Stepwise mutation of a nanobody against a bacterial transcriptional repressor

Target, a bacterial transcriptional repressor (possibly one domain of it): MSAHQTKQRKAITEAIQNAQGPLRPTEIQLIACQNVPRLGIATVYRTINMLLESGEIQAVPIAANDVRYEPTGRGHHHHFLCHSCNKVYDMHGCSGHMSKMIPDGFEMDDHEILIHGKCAACKKAKK

Starting nanobody, numbered sequentially along the chain: QVQLQESGGGLVQAGGSLRLSCAASGNISDIKLMGWYRQAPGKEREFVASIIDSGITNYADSVKGRFTISRDNAKNTVYLQMNSLKPEDTAVYYCAVYMDDPGDPDFIEQYWGQGTQVTVSS

In silico complex, binder last:
Amino acid sequence: MSAHQTKQRKAITEAIQNAQGPLRPTEIQLIACQNVPRLGIATVYRTINMLLESGEIQAVPIAANDVRYEPTGRGHHHHFLCHSCNKVYDMHGCSGHMSKMIPDGFEMDDHEILIHGKCAACKKAKK
Amino acid sequence: QVQLQESGGGLVQAGGSLRLSCAASGNISDIKLMGWYRQAPGKEREFVASIIDSGITNYADSVKGRFTISRDNAKNTVYLQMNSLKPEDTAVYYCAVYMDDPGDPDFIEQYWGQGTQVTVSS
């Protein structure tokens, strides 16, 4: 891996790690471009695939054509979608109550929670 | 032809506040990202804050909690509210605007302002 490619990977990784929630590839490109000039979207997709394969990030599918990416290791995968600004936020704190919601004798492998609503900034802007 | 006009710089006492503005004009398409960078004497230009068209903000660790970035899309203007200013915030502050490269839409083109001086006295 060249020094240039190492800087590109670092910028993309930092954009994902420092975000308040999962990012689209185009958002990752915009943020990473601030640290690495002339970063193309194809390079962003290739780097995302490498980070997925290494397990450093994970996909957060919001819709069929809207997949976002966040760091691996955040425990429960809980997100809030603001319908006004279309931002996705990480939700912190989760109870173990999910296991109580499944039928007796069933085994839960994983779960996701996506809450839809209006974020504080959008709620405040619309007084 | 994209023109960026910064304003709001000046001299302020430590602990004080300033609000920077940067208005973009000329051949403007959809602005994808607006941001602020700074360069102190003898140092490299460093990232301060940015805001993308979806409203996601990013801040350098050194300014987090003290600086707030915002944008007015109708005016193609970005703002930087700087509170609790410290002498180490002294620098020339540059506005940056990012738009799709008209020659290759897979890339982003960046445009820079001339800079505005911020001086924080101890």
């Amino acid at each position: 891996m060249s020094a240039h490619q190492t800087k590109q990977r670092k910028a993309i990784t930092e954009a994902i790690q420092n975000a308040q929630g999962p990012l689209r590839p185009t958002e990752i490109q915009l943020i990473a471009c601030q640290n690495v000039p002339r970063l193309g979207i194809a390079t962003v997709y290739r780097t995302i695939n490498m980070l997925l394969e290494s397990g450093e990030i994970q996909a957060v599918p919001i819709a069929a054509n809207d997949v976002r990416y966040e760091p691996t290791g955040r425990g429960h995968h809980h997100h809030f979608l603001c319908h006004s600004c279309n931002k996705v936020y990480d939700m912190h704190g989760c109870s173990g109550h999910m296991s109580k919601m499944i039928p007796d004798g069933f085994e839960m492998d994983d779960h996701e929670i996506l809450i839809h609503g209006k974020c504080a900034a959008c709620k405040k802007a619309k007084k | 032809q994209v023109q960026l006009q910064e304003s709001g710089g000046g001299l302020v006492q430590a602990g004080g506040s300033l609000r920077l503005s940067c208005a973009a004009s000329g051949n403007i398409s959809d602005i994808k990202l607006m941001g602020w960078y700074r360069q102190a004497p003898g140092k490299e230009r460093e990232f301060v804050a940015s805001i993308i068209d979806s409203g996601i903000t990013n801040y350098a660790d050194s300014v987090k909690g003290r600086f707030t970035i915002s944008r007015d899309n109708a005016k193609n203007t970005v703002y930087l509210q700087m509170n609790s200013l410290k002498p180490e915030d002294t620098a020339v502050y540059y506005c940056a605007v990012y738009m799709d490269d008209p020659g290759d839409p897979d890339f982003i083109e960046q445009y820079w302002g001339q800079g505005t001086q911020v001086t924080v006295s101890s």

All structures and binding effects here were computed and would need experiments to confirm them.

Step 1, I52V/G55A, was predicted to impair binding. In the nanobody's CDR2, Ile52 had rested against target Glu27 and Leu30, while Gly55 had grazed target Lys87. The mutant could not be placed reliably, so neither mutation could be singled out. The starting design remained the parent sequence.

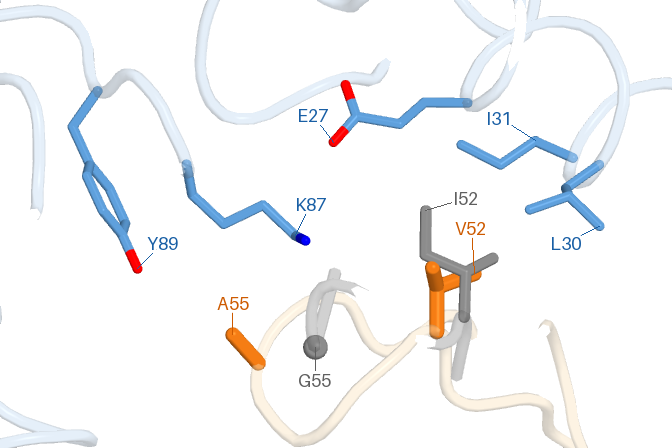
I52V/G55A near target Glu27, Leu30 and Lys87, with old side chains gray, new ones orange and target residues blue. Throughout, dashed lines are the polar contacts of just the one model drawn; the description keeps to bonds found in a majority of the models.

Step 2, D106L in CDR3, scored below the parent sequence. Leucine kept the aspartate's backbone hydrogen bonds to target Gln29 and Ile41 and its packing on Ile41, but the greasier side chain found no new partner. Next to it, binder Phe107 lost contact with target Leu39.

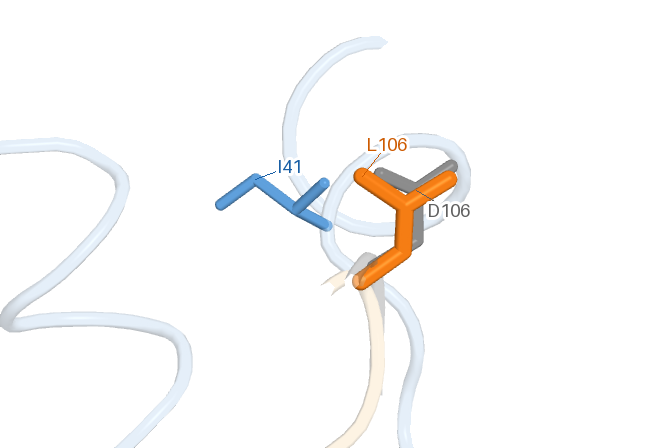
D106L beside target Ile41.

Step 3, S54L/E109P, was predicted to be very harmful. Binder Ser54 had hydrogen-bonded to target Glu27, and binder Glu109 had formed a salt bridge with target Arg38. Neither replacement could supply those polar interactions, and proline may also have distorted CDR3, although no dependable complex emerged to show this.

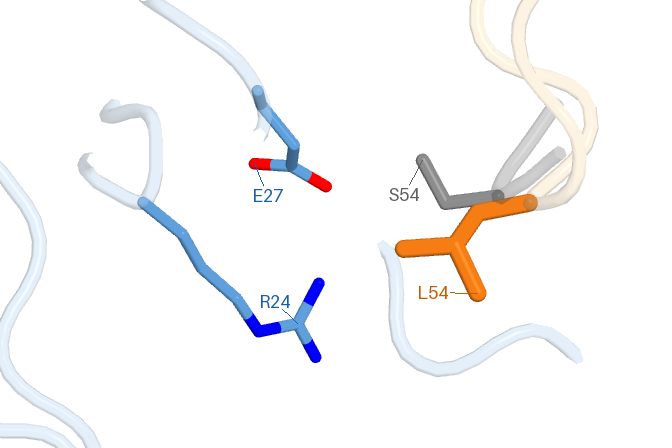
S54L laid onto the parent's pose, near target Arg24 and Glu27.

Step 4, Y98I in CDR3, was predicted to improve binding and was carried forward. Tyrosine had lain against target Cys33 and Gln34, and isoleucine reached Leu30 as well. Binder Ile108 and Gln110 gained backbone hydrogen bonds to target Leu39 and Pro37, while binder Ser50 lost its hydrogen bond and Ile52 its packing. Closer pairing of CDR3 with the target loop may have outweighed those CDR2 losses.

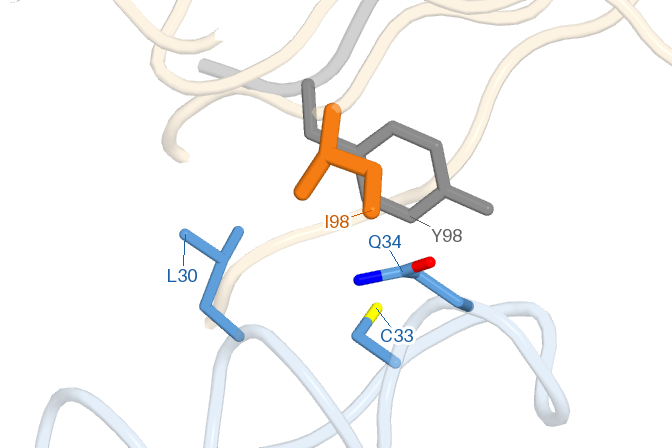
Y98I with target Leu30, Cys33 and Gln34.

Step 5, F107R, gave a much poorer predicted binder. The phenylalanine in CDR3 had covered the target loop at Arg38, Leu39 and Gly40, and the mutant had no convincing placement. Removing the ring and putting a positive charge near target Arg38 probably both counted against it.

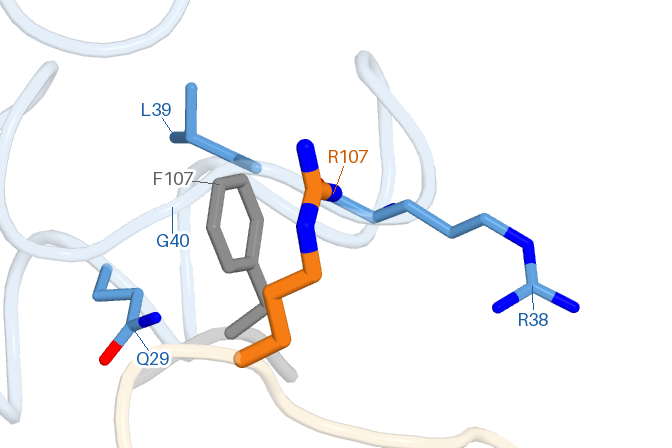
F107R with target Arg38, Leu39 and Gly40.

Step 6 repeated D106L, now alongside Ile98, and was again predicted to be harmful. The contacts with target Gln29 and Ile41 persisted, and only a contact between binder Ile56 and target Cys85 disappeared. That explained little, though aspartate may simply have suited the loop's shape or exposure to water better.

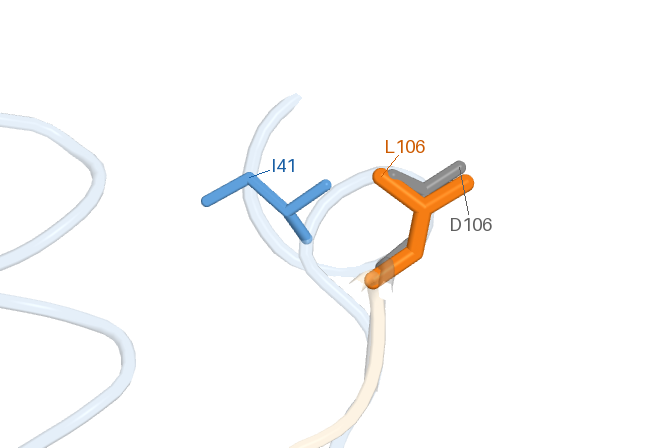
D106L, in the Ile98 background, beside target Ile41.

Step 7, I52L, scored below the parent sequence. In this background both isoleucine and leucine only brushed target Leu30, so the contacts did not account for the drop.

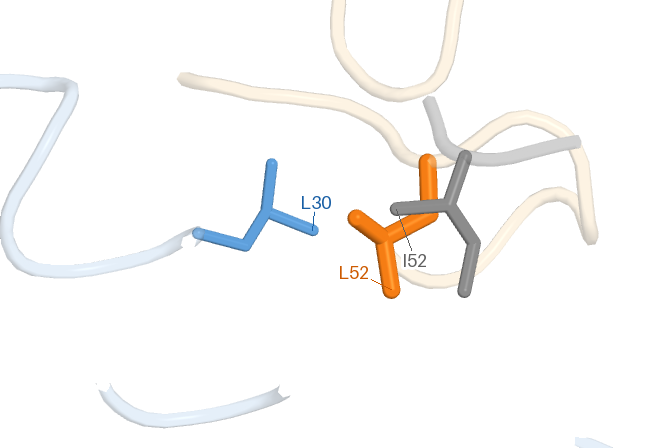
I52L beside target Leu30.

Step 8, I108L/Q110R in CDR3, produced a better predicted binder, which became the parent sequence. Leu108 kept the packing against target Gln29, Leu30 and Cys33 but lost the backbone bond to Leu39. Arg110 traded the glutamine's contacts with target Gln34 and Pro37 for hydrogen bonds to the backbone of Cys33 and Gln34, where carbonyls at a helix end could suit an arginine. Binder Phe47, Ser50 and Ile52 also regained contacts, while Ile98 lost some. Neither mutation was tested alone.

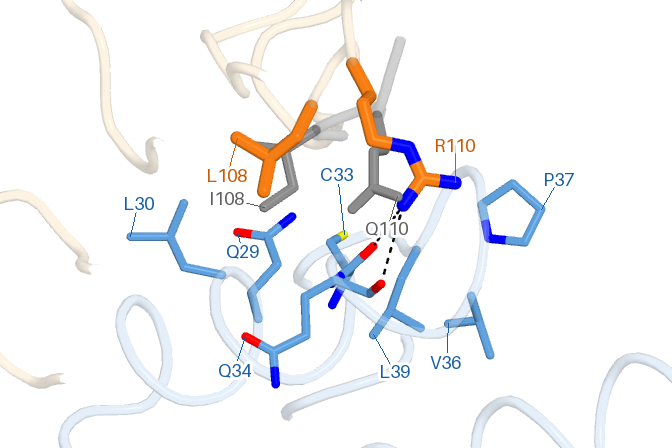
I108L/Q110R with target Gln29, Leu30, Cys33, Gln34 and Pro37.

Step 9, S50N/L108Y, was predicted to impair binding severely. Like the serine, binder Asn50 hydrogen-bonded to target Gln34, and it added some packing there. Binder Tyr108 met target Gln29, Leu30 and Cys33 just as leucine had. The contacts showed no clear cause, though the larger side chains may have crowded the helix.

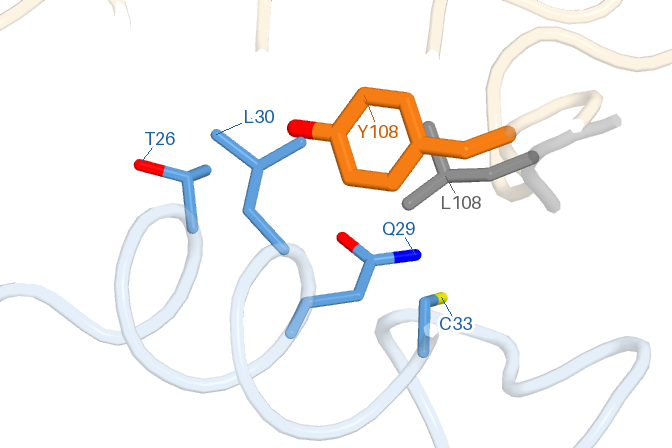
L108Y with target Thr26, Gln29, Leu30 and Cys33.

Step 10, L33M in CDR1, was predicted to be harmless but brought no clear gain and was not kept. Methionine held the leucine's contact with target Leu30 and extended to Gln34, so an added contact was not enough by itself.

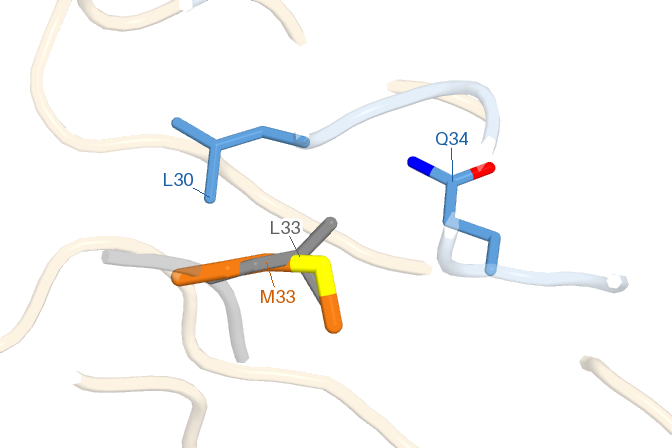
L33M with target Leu30 and Gln34.

Step 11, L33I, gave a poorer predicted binder. Isoleucine also reached both target Leu30 and Gln34, but binder Phe47 and Ile52 lost their packing on that helix, despite gains elsewhere. A side chain branched close to the backbone may have changed how the nanobody sat.

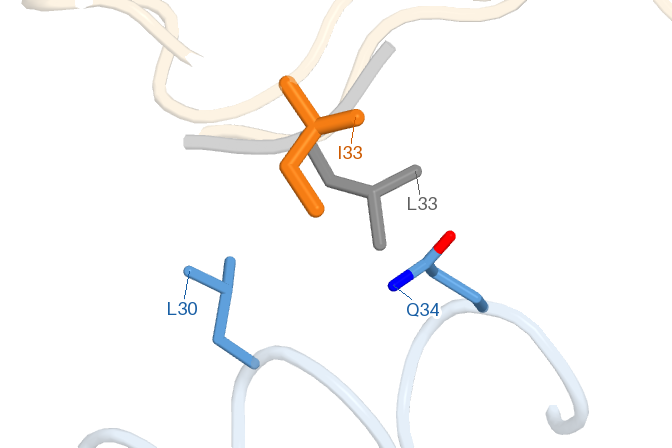
L33I with target Leu30 and Gln34.

Step 12, F107P/R110F, scored far below the parent sequence and yielded no reliable binding geometry. Proline removed the ring that had covered target Arg38 to Gly40, and a phenylalanine side chain could not replace the arginine's hydrogen bonds to target Cys33 and Gln34. Either loss could have contributed.

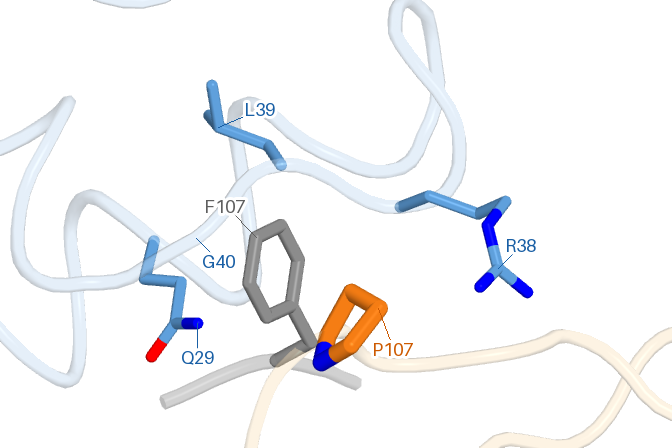
F107P with target Arg38, Leu39 and Gly40.

Step 13, I52H/N58W in CDR2, scored about level with the parent sequence and was not adopted. Trp58 settled against target Ile31 and Gln34, which asparagine had only skimmed. However, His52 gave up most of the isoleucine's contact with target Glu27 and Leu30, and binder Ser54 lost its bond to Glu27. The gains and losses may have cancelled.

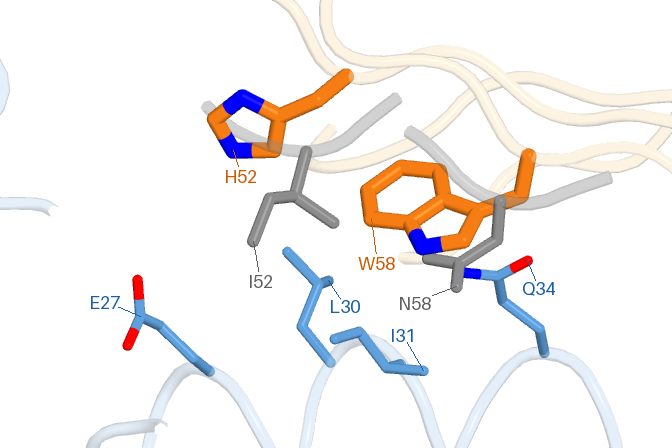
I52H/N58W with target Glu27, Leu30, Ile31 and Gln34.

Step 14, F107D/L108N, was predicted to be strongly harmful. Binder Phe107 and Leu108 had together spanned the target's Arg38 loop and its helix around Leu30. Small polar replacements probably buried that surface poorly, and the mutant could not be positioned with confidence.

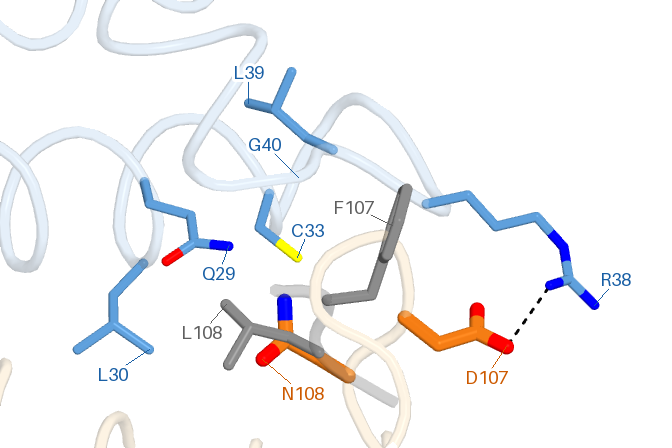
F107D/L108N with target Gln29, Leu30, Cys33 and Arg38 to Gly40.

Step 15, N58I/D106T, was predicted to impair binding. Binder Ile58 made firmer contact with target Ile31, and Thr106 preserved the backbone bonds to target Gln29 and Ile41. As in step 2, binder Phe107 lost target Leu39, hinting that Asp106 helped shape CDR3, although the two mutations were not separated.

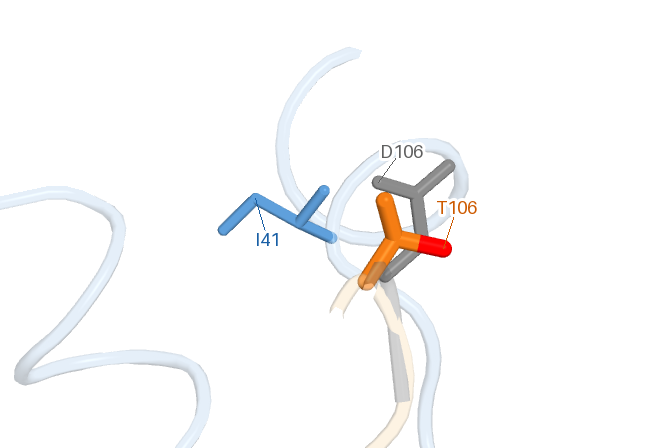
D106T beside target Ile41.

Step 16, I98A/F107W, gave a far poorer predicted binder. Alanine lost the isoleucine's packing on target Cys33 and made no lasting contact, while tryptophan covered the same target loop residues as phenylalanine. A gap at binder position 98, excess bulk at 107, or both could have been responsible.

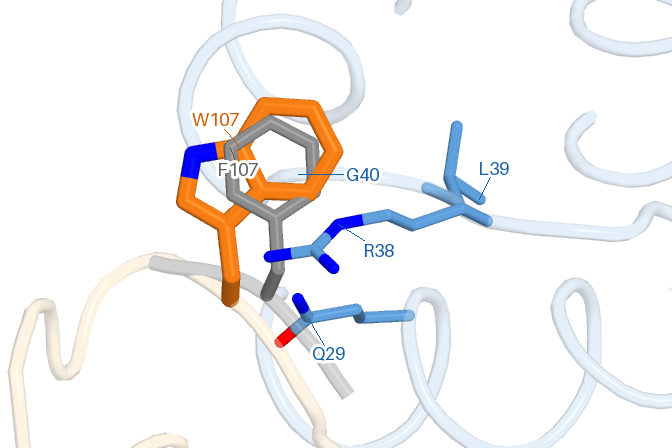
F107W with target Arg38, Leu39 and Gly40.

Step 17, L33W/I98Y, was predicted to be helpful and was kept. Binder Trp33 spanned target Leu30 and Gln34, where leucine had reached only Leu30. The restored Tyr98 retained the packing on target Cys33 and added a hydrogen bond to its backbone, while binder Leu108 lost touch with that residue. Since isoleucine had scored above tyrosine in step 4, the preference at 98 may have depended on its neighbors, or Trp33 may have supplied the gain.

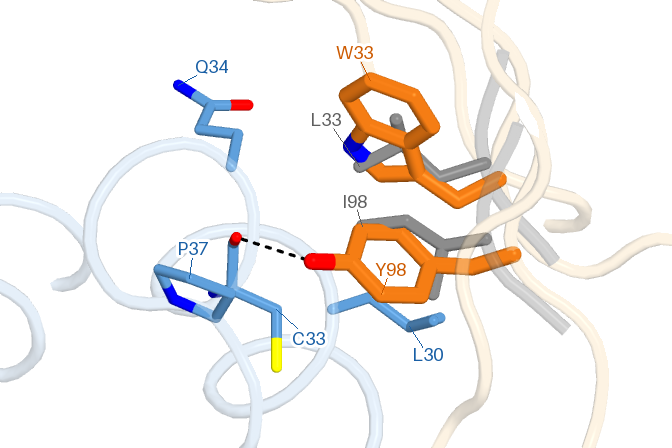
L33W/I98Y with target Leu30, Cys33, Gln34 and Pro37.

The best design overall came from step 17 and differed from the start by L33W/I108L/Q110R: QVQLQESGGGLVQAGGSLRLSCAASGNISDIKWMGWYRQAPGKEREFVASIIDSGITNYADSVKGRFTISRDNAKNTVYLQMNSLKPEDTAVYYCAVYMDDPGDPDFLERYWGQGTQVTVSS

It scored far above the starting nanobody, and its predicted interface was moderately confident. In this complex, binder Arg110 lay against target Pro37 without the hydrogen bonds seen in step 8, which left their importance uncertain.

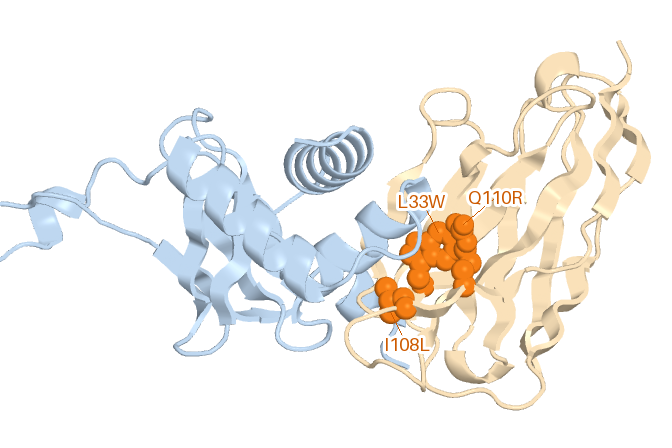
The whole final complex, with the target pale blue, the binder pale orange and the side chains of L33W/I108L/Q110R as orange spheres.

Overall, the predictions favored a binder that covered the target helix from Glu27 to Gln34 and the adjoining stretch from Pro37 to Ile41. On the binder, that meant phenylalanine at 107 over the loop, an aliphatic side chain at 108 against the helix, and substantial side chains at 33 and 98, best as tryptophan with tyrosine. Polar binder residues surrounded this core: Asp101 and Glu109 paired with target Arg38, Tyr37 and Ser50 bonded to target Gln34, and Ser54 bonded to target Glu27. Aspartate was preferred at 106 even though its hydrogen bonds to the target came from the backbone, and arginine at 110 was favored together with Leu108.

Among single mutations, the predictions disfavored arginine at 107, leucine at 106 or 52, and isoleucine at 33. They also weighed heavily against pairs that stripped the hydrophobic side chains from 107 and 108, put proline at 107 or 109, enlarged both 50 and 108, or shrank 98 while enlarging 107.